Engineer: The target is the DNA mimic protein DMP19 C-terminal domain-containing protein from Sphingomonadales.

Target sequence: MEKIPCKDCGALILPVTAENTGGICMACKQGIRADIEKSRAYYASLREYDPVQELWKSLVKKSSNEPNLSTLTPEERLYFSVCLLEGEVYNGGFDQYFSNSSGRYYKDAISGLSEIGAYNSLEIAQKASDVFFGKSLPPEDRAERWDIMKKARRWSFLPAKREALIDELDKAFYEDPDNLLDLLTAYAEAHNLTRPFEKKS

Starting minibinder: MKKLSKKKMEKLLEEKLFMVDFKANGEDNVEEFERIVKRLKANFSEKTIKKAKEYLAYLKKAEKEYPAEYLIDEMKDLLYYLLGKIQ

The two are predicted to dock like this:
């Protein structure tokens, strides 16, 4: 199945989209294609080489190749696991974090939060873990985490109260009581995590 | 959720932009993108949110018919749209 070029912008689109729109992409149909291209050009035209973004790309590649994180230093494991926790919770809450592959790294994440002094975020994450897994650590195995989370939902005596508690913990984390961006930035600087990605002459 | 700083929003969206290219099978699906739009709506105008929801409705239909890798470019388009509209 081959994508075809949008008649207005040239972007490759799904055949069913072309059929339904008369040959244009959905972005053109909704009038947002120009905004998309302006945004792409802006982020492409930024002159600064971004060592933080390159650090993240490197860690994502390494963790994809070796999910046990054997190729990361302890400092890289901290940075990766805490950033991943933050991104997943901001995206879909602790339910998403524990349901996704990210939940494998919970132990690294809480150890990392403690080390950088993010004690409010640490408490919130530990309480969220208690809601899903009780006093046991969340299993590294994703299928095992899914089984436990499914049973907890099905066998809960107060399901509405459980869901409200999870929602409260998500909201508490979104309030960012420790200012995680600043703590993570300071940690990366203190440990020279971005140095390998800085421009060389 | 409260409005986040532009720097924090850029971090979150750019990190996800890169992760979409990597093997998150069953992750980075339309439902996750629907949650981003819902949770971060305070950082966007009502017009932006409306357009994003309409785009996601289109992607949800396509997700039923096509392998996830066929939607990567469209998902990146949505992330760039949101990045350009941060308030």

All structures and binding effects discussed here are computed, not measured.

The first design is K8L+E15I+D77N. Binder K8 forms salt bridges with target E86 and D176 and touches Y90. Binder E15 rests on target W56, while binder D77 pairs with target R33 and R40. What happens?

Analyst: The combination is predicted to destabilize the complex, so the start remains the incumbent, our best design so far. L8 touches target Y90 and Y174, I15 meets target E86, G87 and Y90, and N77 hydrogen-bonds to target R40. The lost salt bridges are a plausible cost, though no single substitution can be blamed.

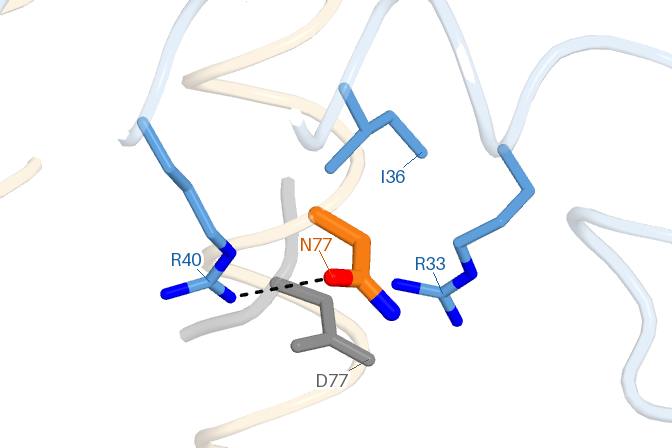
D77N near target R33, I36 and R40, with the old side chain gray, the new one orange and target residues blue. Each close-up shows one of several predicted models, with close polar atoms joined by dashes; the text counts only contacts that most of the models share.

Engineer: What about E27Q? This binder loop glutamate touches target N100, hydrogen-bonds to S101 and forms a salt bridge with R142.

Analyst: It is predicted to destabilize the complex and is dropped. Q27 holds no lasting contact with the target. Glutamine is nearly the same size, so the negative charge probably anchors this loop.

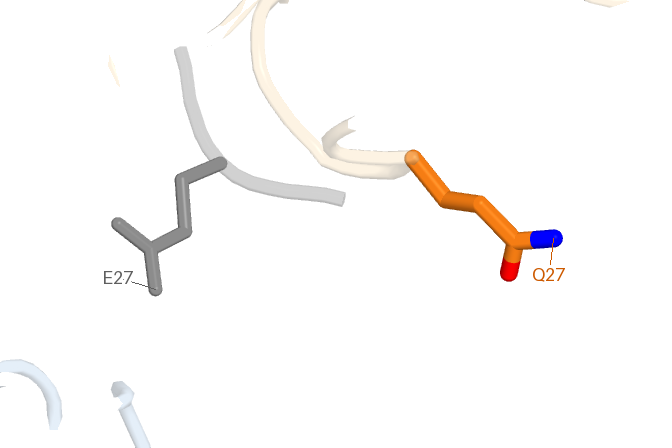
E27Q, with the old binder overlaid on the new pose and no target residue near enough to draw.

Engineer: Next is E15S+N25V+R39L. Binder E15 lies on target W56, and binder N25 grazes target R142. In helix 2, binder R39 pairs with target D170 and hydrogen-bonds to Y174 and the N91 backbone.

Analyst: The prediction is a destabilized complex, and the incumbent stays. S15 hydrogen-bonds to target N91, but V25 and L39 find no steady partner. Losing the arginine's polar network may be part of the cause.

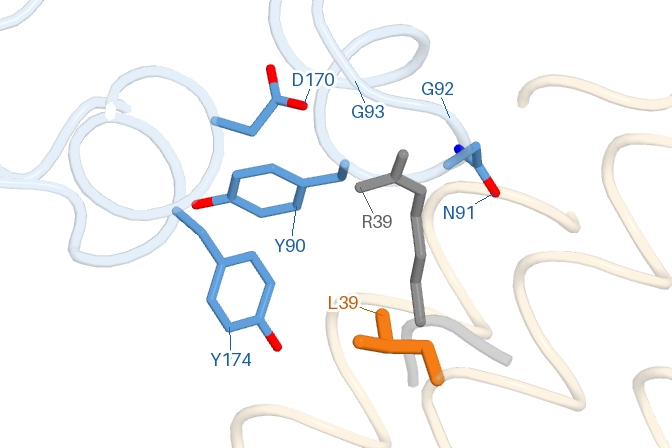
R39L beside target N91, G92, D170 and Y174.

Engineer: How does K2L+F22L+Y58W fare? Binder K2 pairs with target E175, binder F22 covers target V60 and K61, and binder Y58 lies against target T17 and M26, hydrogen-bonding to T17.

Analyst: Together they are predicted to destabilize the complex, so none is kept. L2 touches target Y174, and L22 retains only target V60. W58 adds target N20 and T21 but gives up the hydrogen bond. The added packing apparently fails to repay the losses.

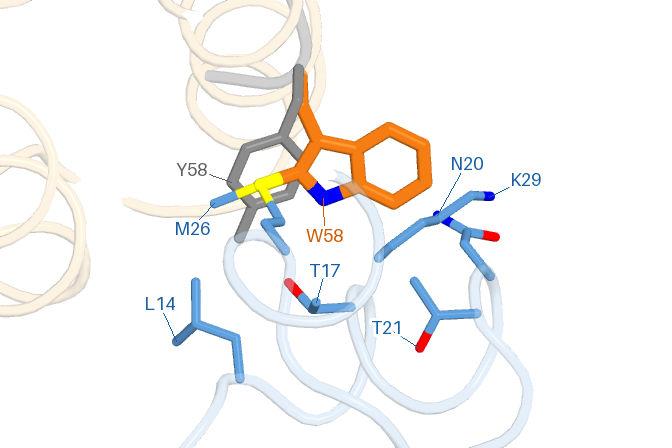
Y58W among target T17, N20, T21 and M26.

Engineer: And K7N? That lysine, early in binder helix 1, leans on target L181.

Analyst: Predicted stability is essentially unchanged, and the incumbent stands. N7 has no persistent target contact, suggesting that the lysine's packing contributes little, although contacts also shift elsewhere.

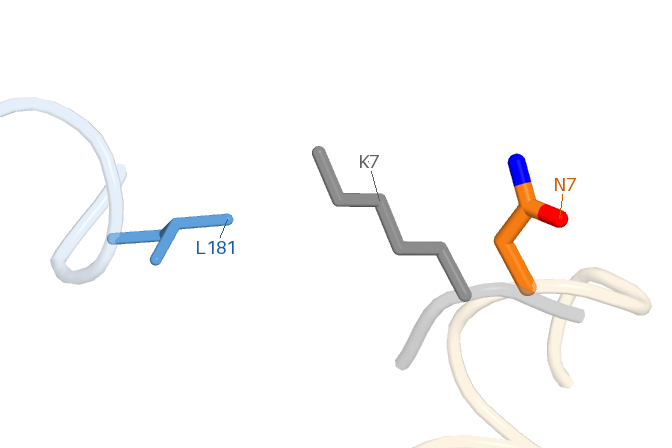
K7N next to target L181.

Engineer: What does F22N do? It replaces the helix 1 ring lying on target V60 and K61.

Analyst: This substitution is predicted to destabilize the complex, so F22 stays. N22 only brushes target K61. A short polar amide probably cannot cover the nonpolar patch made by a valine and a lysine's hydrocarbon stem.

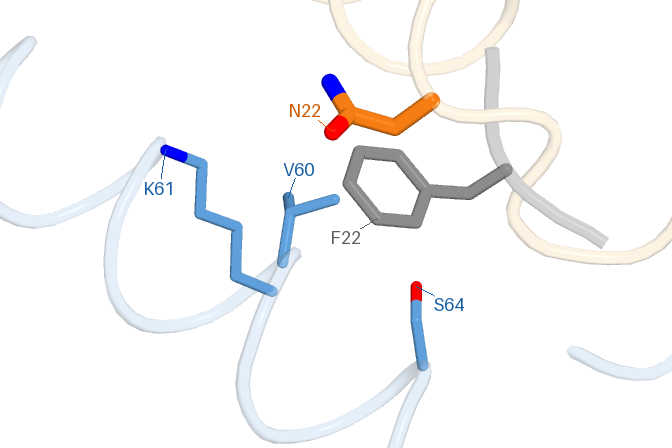
F22N facing target V60, K61 and S64.

Engineer: Suppose the same ring on target V60 and K61 gains a hydroxyl, with F22Y.

Analyst: The complex is predicted to be about as stable as before, and the incumbent is retained. Y22 keeps those contacts and reaches target S64. The ring seems to supply the useful packing, with no clear benefit from the extra reach.

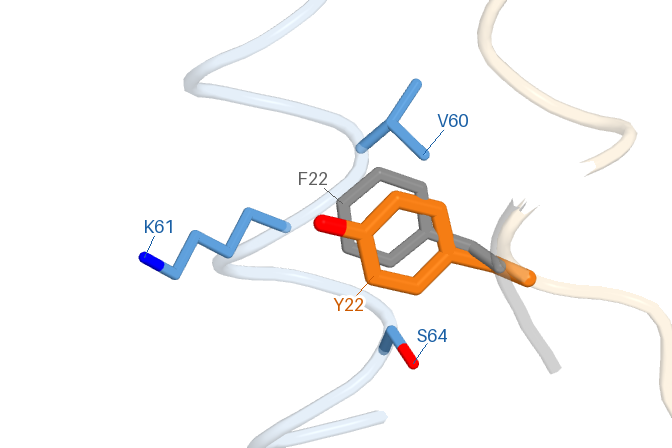
F22Y alongside target V60, K61 and S64.

Engineer: K7D reverses the charge of the binder lysine resting on target L181. What follows?

Analyst: It is predicted neither to stabilize nor to destabilize the complex appreciably, and is not adopted. Like N7, D7 makes no steady target contact. With positive, neutral and negative residues faring alike, this position looks tolerant.

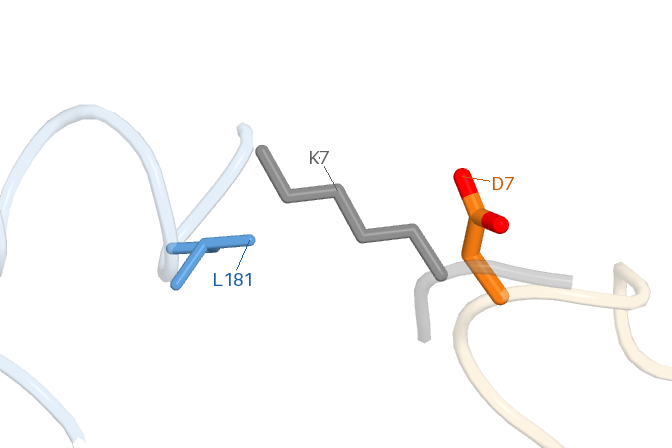
K7D near target L181.

Engineer: Now E14Q+R39I+D73N. Binder E14 touches target Y43 and hydrogen-bonds to Q53. Binder R39 has its polar links to target N91, D170 and Y174, and binder D73 skims target K3 and R40.

Analyst: This set is predicted to destabilize the complex and is discarded. Q14 keeps only target Y43, and N73 hardly reaches target R40. I39 sits against target Y90, N91 and Y174 without polar bonds. Both designs with an aliphatic residue at binder position 39 fall behind, which hints that arginine suits it, but each carries other substitutions.

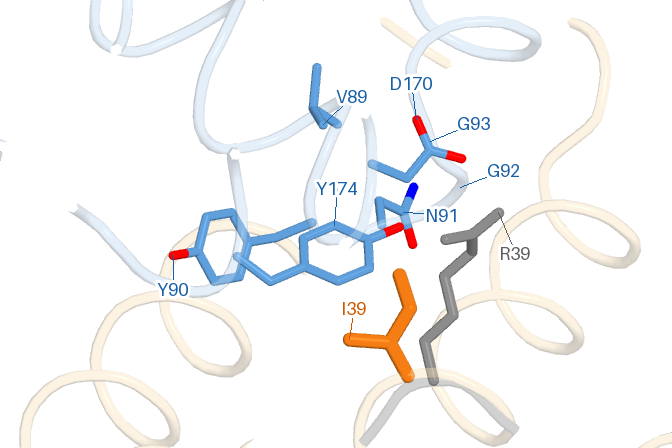
R39I with target Y90, N91, D170 and Y174.

Engineer: What of E15A+K23P+E54M? Binder E15 contacts target W56, binder K23 sits in a loop without a regular partner, and binder E54 hydrogen-bonds to target Q30.

Analyst: Destabilization is predicted, leaving the incumbent in place. A15 still touches target W56, P23 stays unengaged, and M54 meets target Q30 through packing and a backbone hydrogen bond. These contacts explain little. Proline might strain the loop, but that is conjecture.

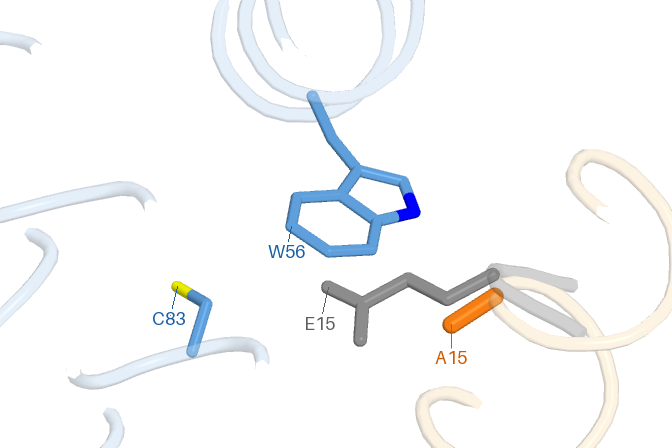
E15A beside target W56 and C83.

Engineer: Then K16F, at a helix 1 lysine that hydrogen-bonds to target N91?

Analyst: It is predicted to destabilize the complex severely, so K16 remains. F16 makes only glancing contact with target N91. Binder L4, M19 and F22 also lose their packing against target Y90, W56 and K61, respectively. The bulky ring cannot donate the hydrogen bond and may disturb how the whole helix sits.

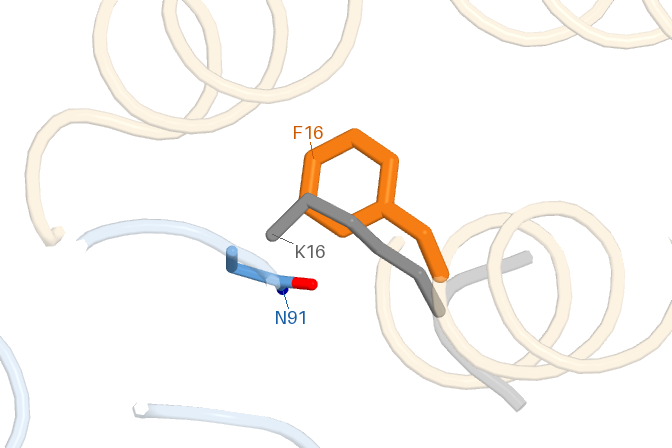
K16F next to target N91.

Engineer: Consider A62L. This alanine in binder helix 3 just reaches target L14.

Analyst: A62L is predicted to stabilize the complex, and this design becomes the incumbent. L62 lightly touches target L14, V16 and T17. Elsewhere, binder K23 gains a salt bridge with target E88, while some contacts lapse, including binder Y70 against target L14. A larger hydrophobic side chain may fill spare room, but such light contacts do not fully explain the gain.

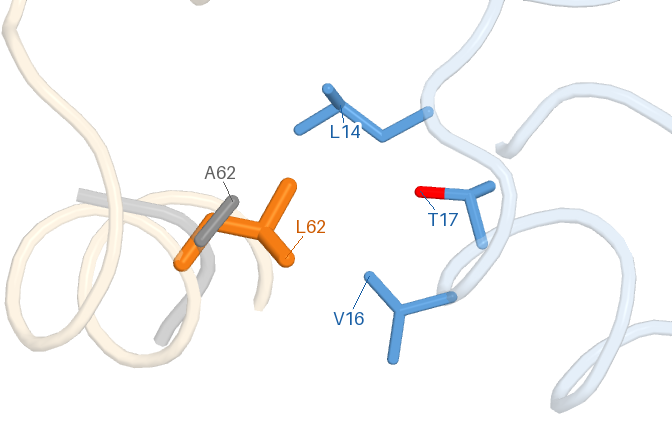
A62L near target L14, V16 and T17.

Engineer: On that background, what does E32M do? Binder E32, in helix 2, sits near the like charge of target E88, touches Q96, and hydrogen-bonds to N100 and, through its own backbone, to N91.

Analyst: A large destabilization is predicted, and E32 is kept. M32 retains only the packing against target Q96, and binder K16 loses its bond to target N91. The glutamate's hydrogen bonding seems to outweigh any repulsion. As with K16F, a steep decline accompanies disruption around target N91.

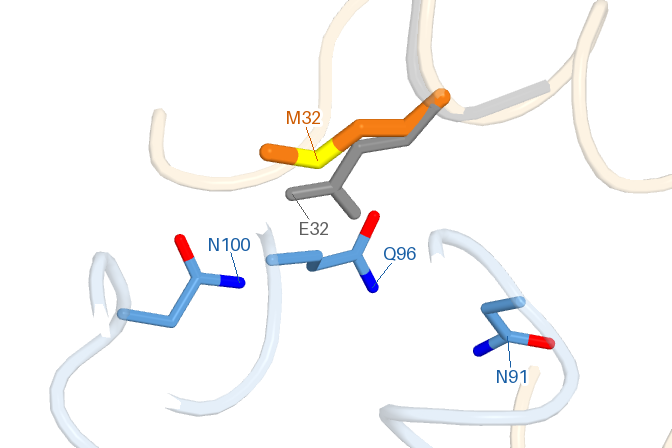
E32M among target N91, Q96 and N100.

Engineer: Next comes K11R+E14R+E15Y, all in helix 1. Binder K11 pairs with target E86 and touches L181. Binder E14 lies on target Y43 and Q53, close to the negative D50, and binder E15 contacts target W56.

Analyst: These substitutions are predicted to stabilize the complex, and all join A62L in the incumbent. R11 preserves the lysine's partners, and R14 turns the like-charge approach to target D50 into a salt bridge. Y15 spreads across target W56, L84, G87 and E88, hydrogen-bonding to E88. Better charge matching and fuller packing are both plausible reasons, but their shares cannot be separated.

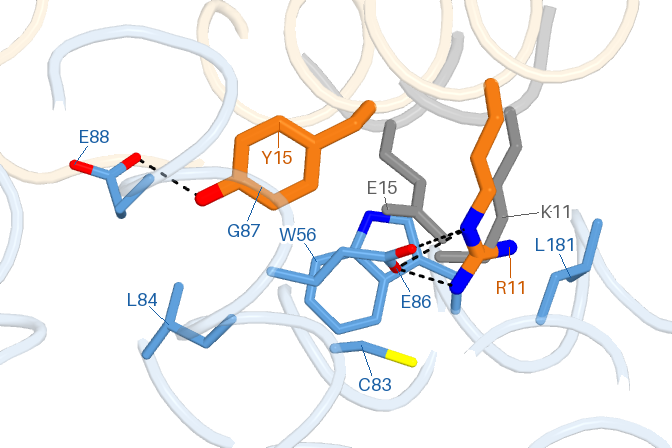
E15Y and K11R with target W56, L84, E86, G87, E88 and L181.

Engineer: How about K2D+F22A+Y70P? Binder K2 pairs with target E175, binder F22 covers target V60 and K61, and the backbone of binder Y70, in helix 4, hydrogen-bonds to target K3.

Analyst: The design is predicted to destabilize the complex greatly and is set aside. Its placement on the target is too uncertain to describe new contacts. Charge repulsion, the missing ring and a proline-constrained backbone could each contribute.

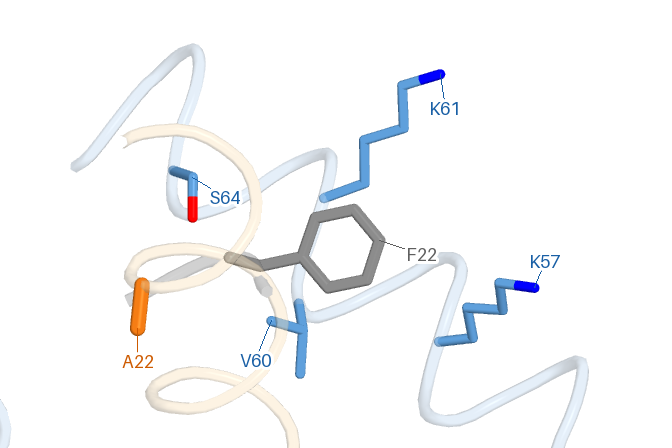
F22A overlaid on the earlier design's pose, with target K57, V60, K61 and S64.

Engineer: And F18R+F22D+E32D? Binder F18 lies against target Q53, W56 and K57, and binder F22 against target V60 and K61. Binder E32 engages target N91, Q96 and N100.

Analyst: The complex is predicted to be strongly destabilized, so the incumbent holds. R18 brings positive charge against target K57, D22 has no steady partner, and the shorter D32 only grazes target N91 and Q96. Binder R14 and K23 lose their salt bridges too. Putting charges on the hydrophobic face while thinning the polar network probably harms both regions.

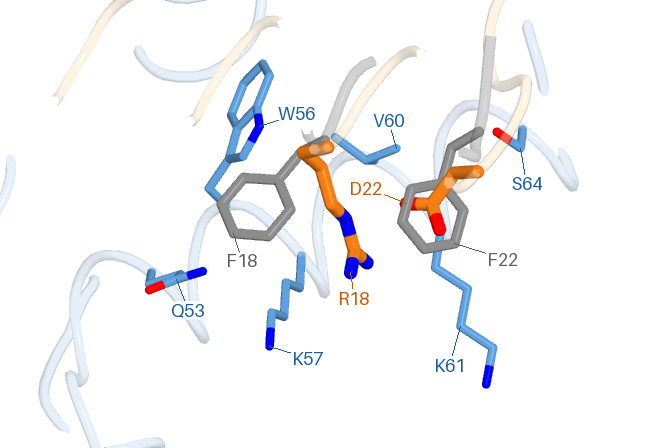
F18R and F22D facing target Q53, W56, K57, V60 and K61.

Engineer: Take R14N+F18L+R35K. Binder R14 pairs with target D50 and touches Y43 and Q53, while binder F18 rests on target Q53, W56 and K57. Binder R35 touches target G92 and hydrogen-bonds to Q96.

Analyst: Little change in stability is predicted, and the substitutions are not carried forward. N14 disengages, L18 nestles against target W56, K57 and V60, and K35 keeps only target G92. Leucine seems an adequate hydrophobic replacement. The lost salt bridge and hydrogen bond may be dispensable, unless gains and losses cancel.

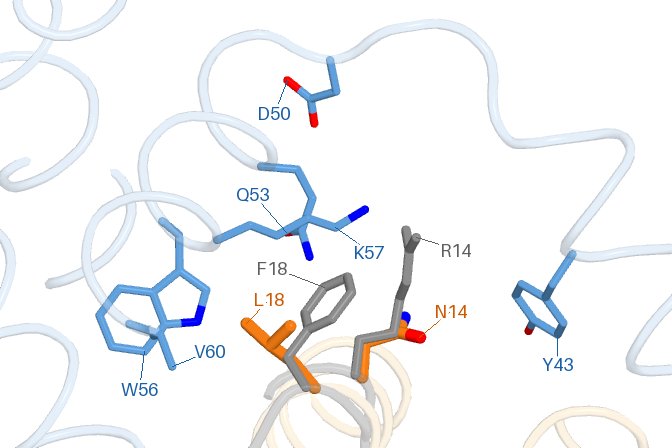
F18L and R14N near target Y43, D50, Q53, W56, K57 and V60.

Engineer: What does F22Y do in the present incumbent, where the phenylalanine still lies on target V60 and K61?

Analyst: It is predicted to leave stability about level, so F22 stays. Y22 covers the same target residues, again suggesting that the ring matters and the hydroxyl adds little.

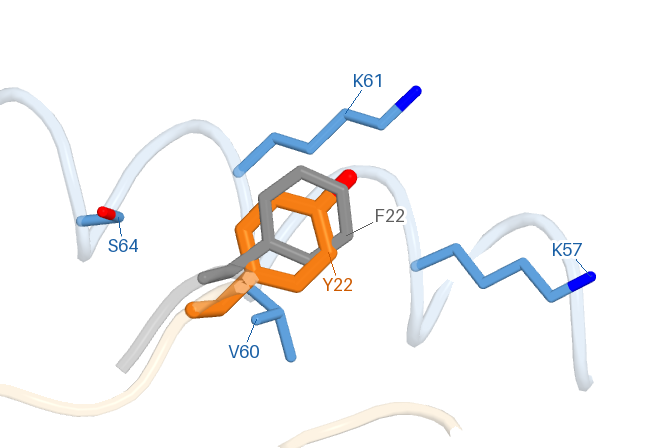
F22Y beside target K57, V60, K61 and S64.

Engineer: Which design is best overall?

Analyst: The incumbent carrying K11R+E14R+E15Y+A62L. It is predicted to form a more stable complex than the start, and its interface is modelled with confidence.

Final sequence: MKKLSKKKMERLLRYKLFMVDFKANGEDNVEEFERIVKRLKANFSEKTIKKAKEYLAYLKKLEKEYPAEYLIDEMKDLLYYLLGKIQ

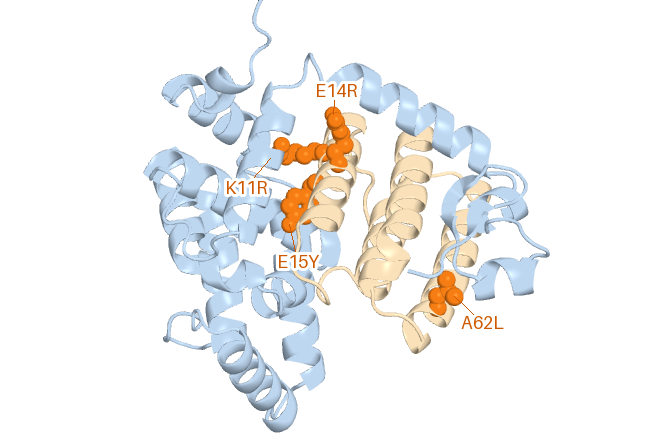
The whole final complex, with the target pale blue, the binder pale orange and side chains that differ from the start as orange spheres.

Engineer: So what does this target want from a binder?

Analyst: The predictions favor a hydrophobic face on helix 1 against target W56, V60 and their neighbors. Binder position 22 does best with phenylalanine or tyrosine, while position 18 appears to accept phenylalanine or leucine.

Beside that face, they favor specific polar partners: binder K16 for target N91, binder E32 for target N91, Q96 and N100, and a negative binder E27 for target S101 and R142. Single substitutions support each of these, with the largest predicted penalties at 16 and 32. Leucine is preferred over alanine at binder position 62, near target L14. Binder R11, R14 and Y15 are favored as a group, with the arginines facing target E86 and D50 and the tyrosine spanning target W56 to E88.

The case for binder R39 and D77 is weaker, since they change only in combinations, and position 7 tolerates both replacements tried. The predictions argue against small or charged residues in place of the rings at 18 and 22, against neutralizing E27, and especially against trading the hydrogen-bonding side chains around target N91 for hydrophobic ones.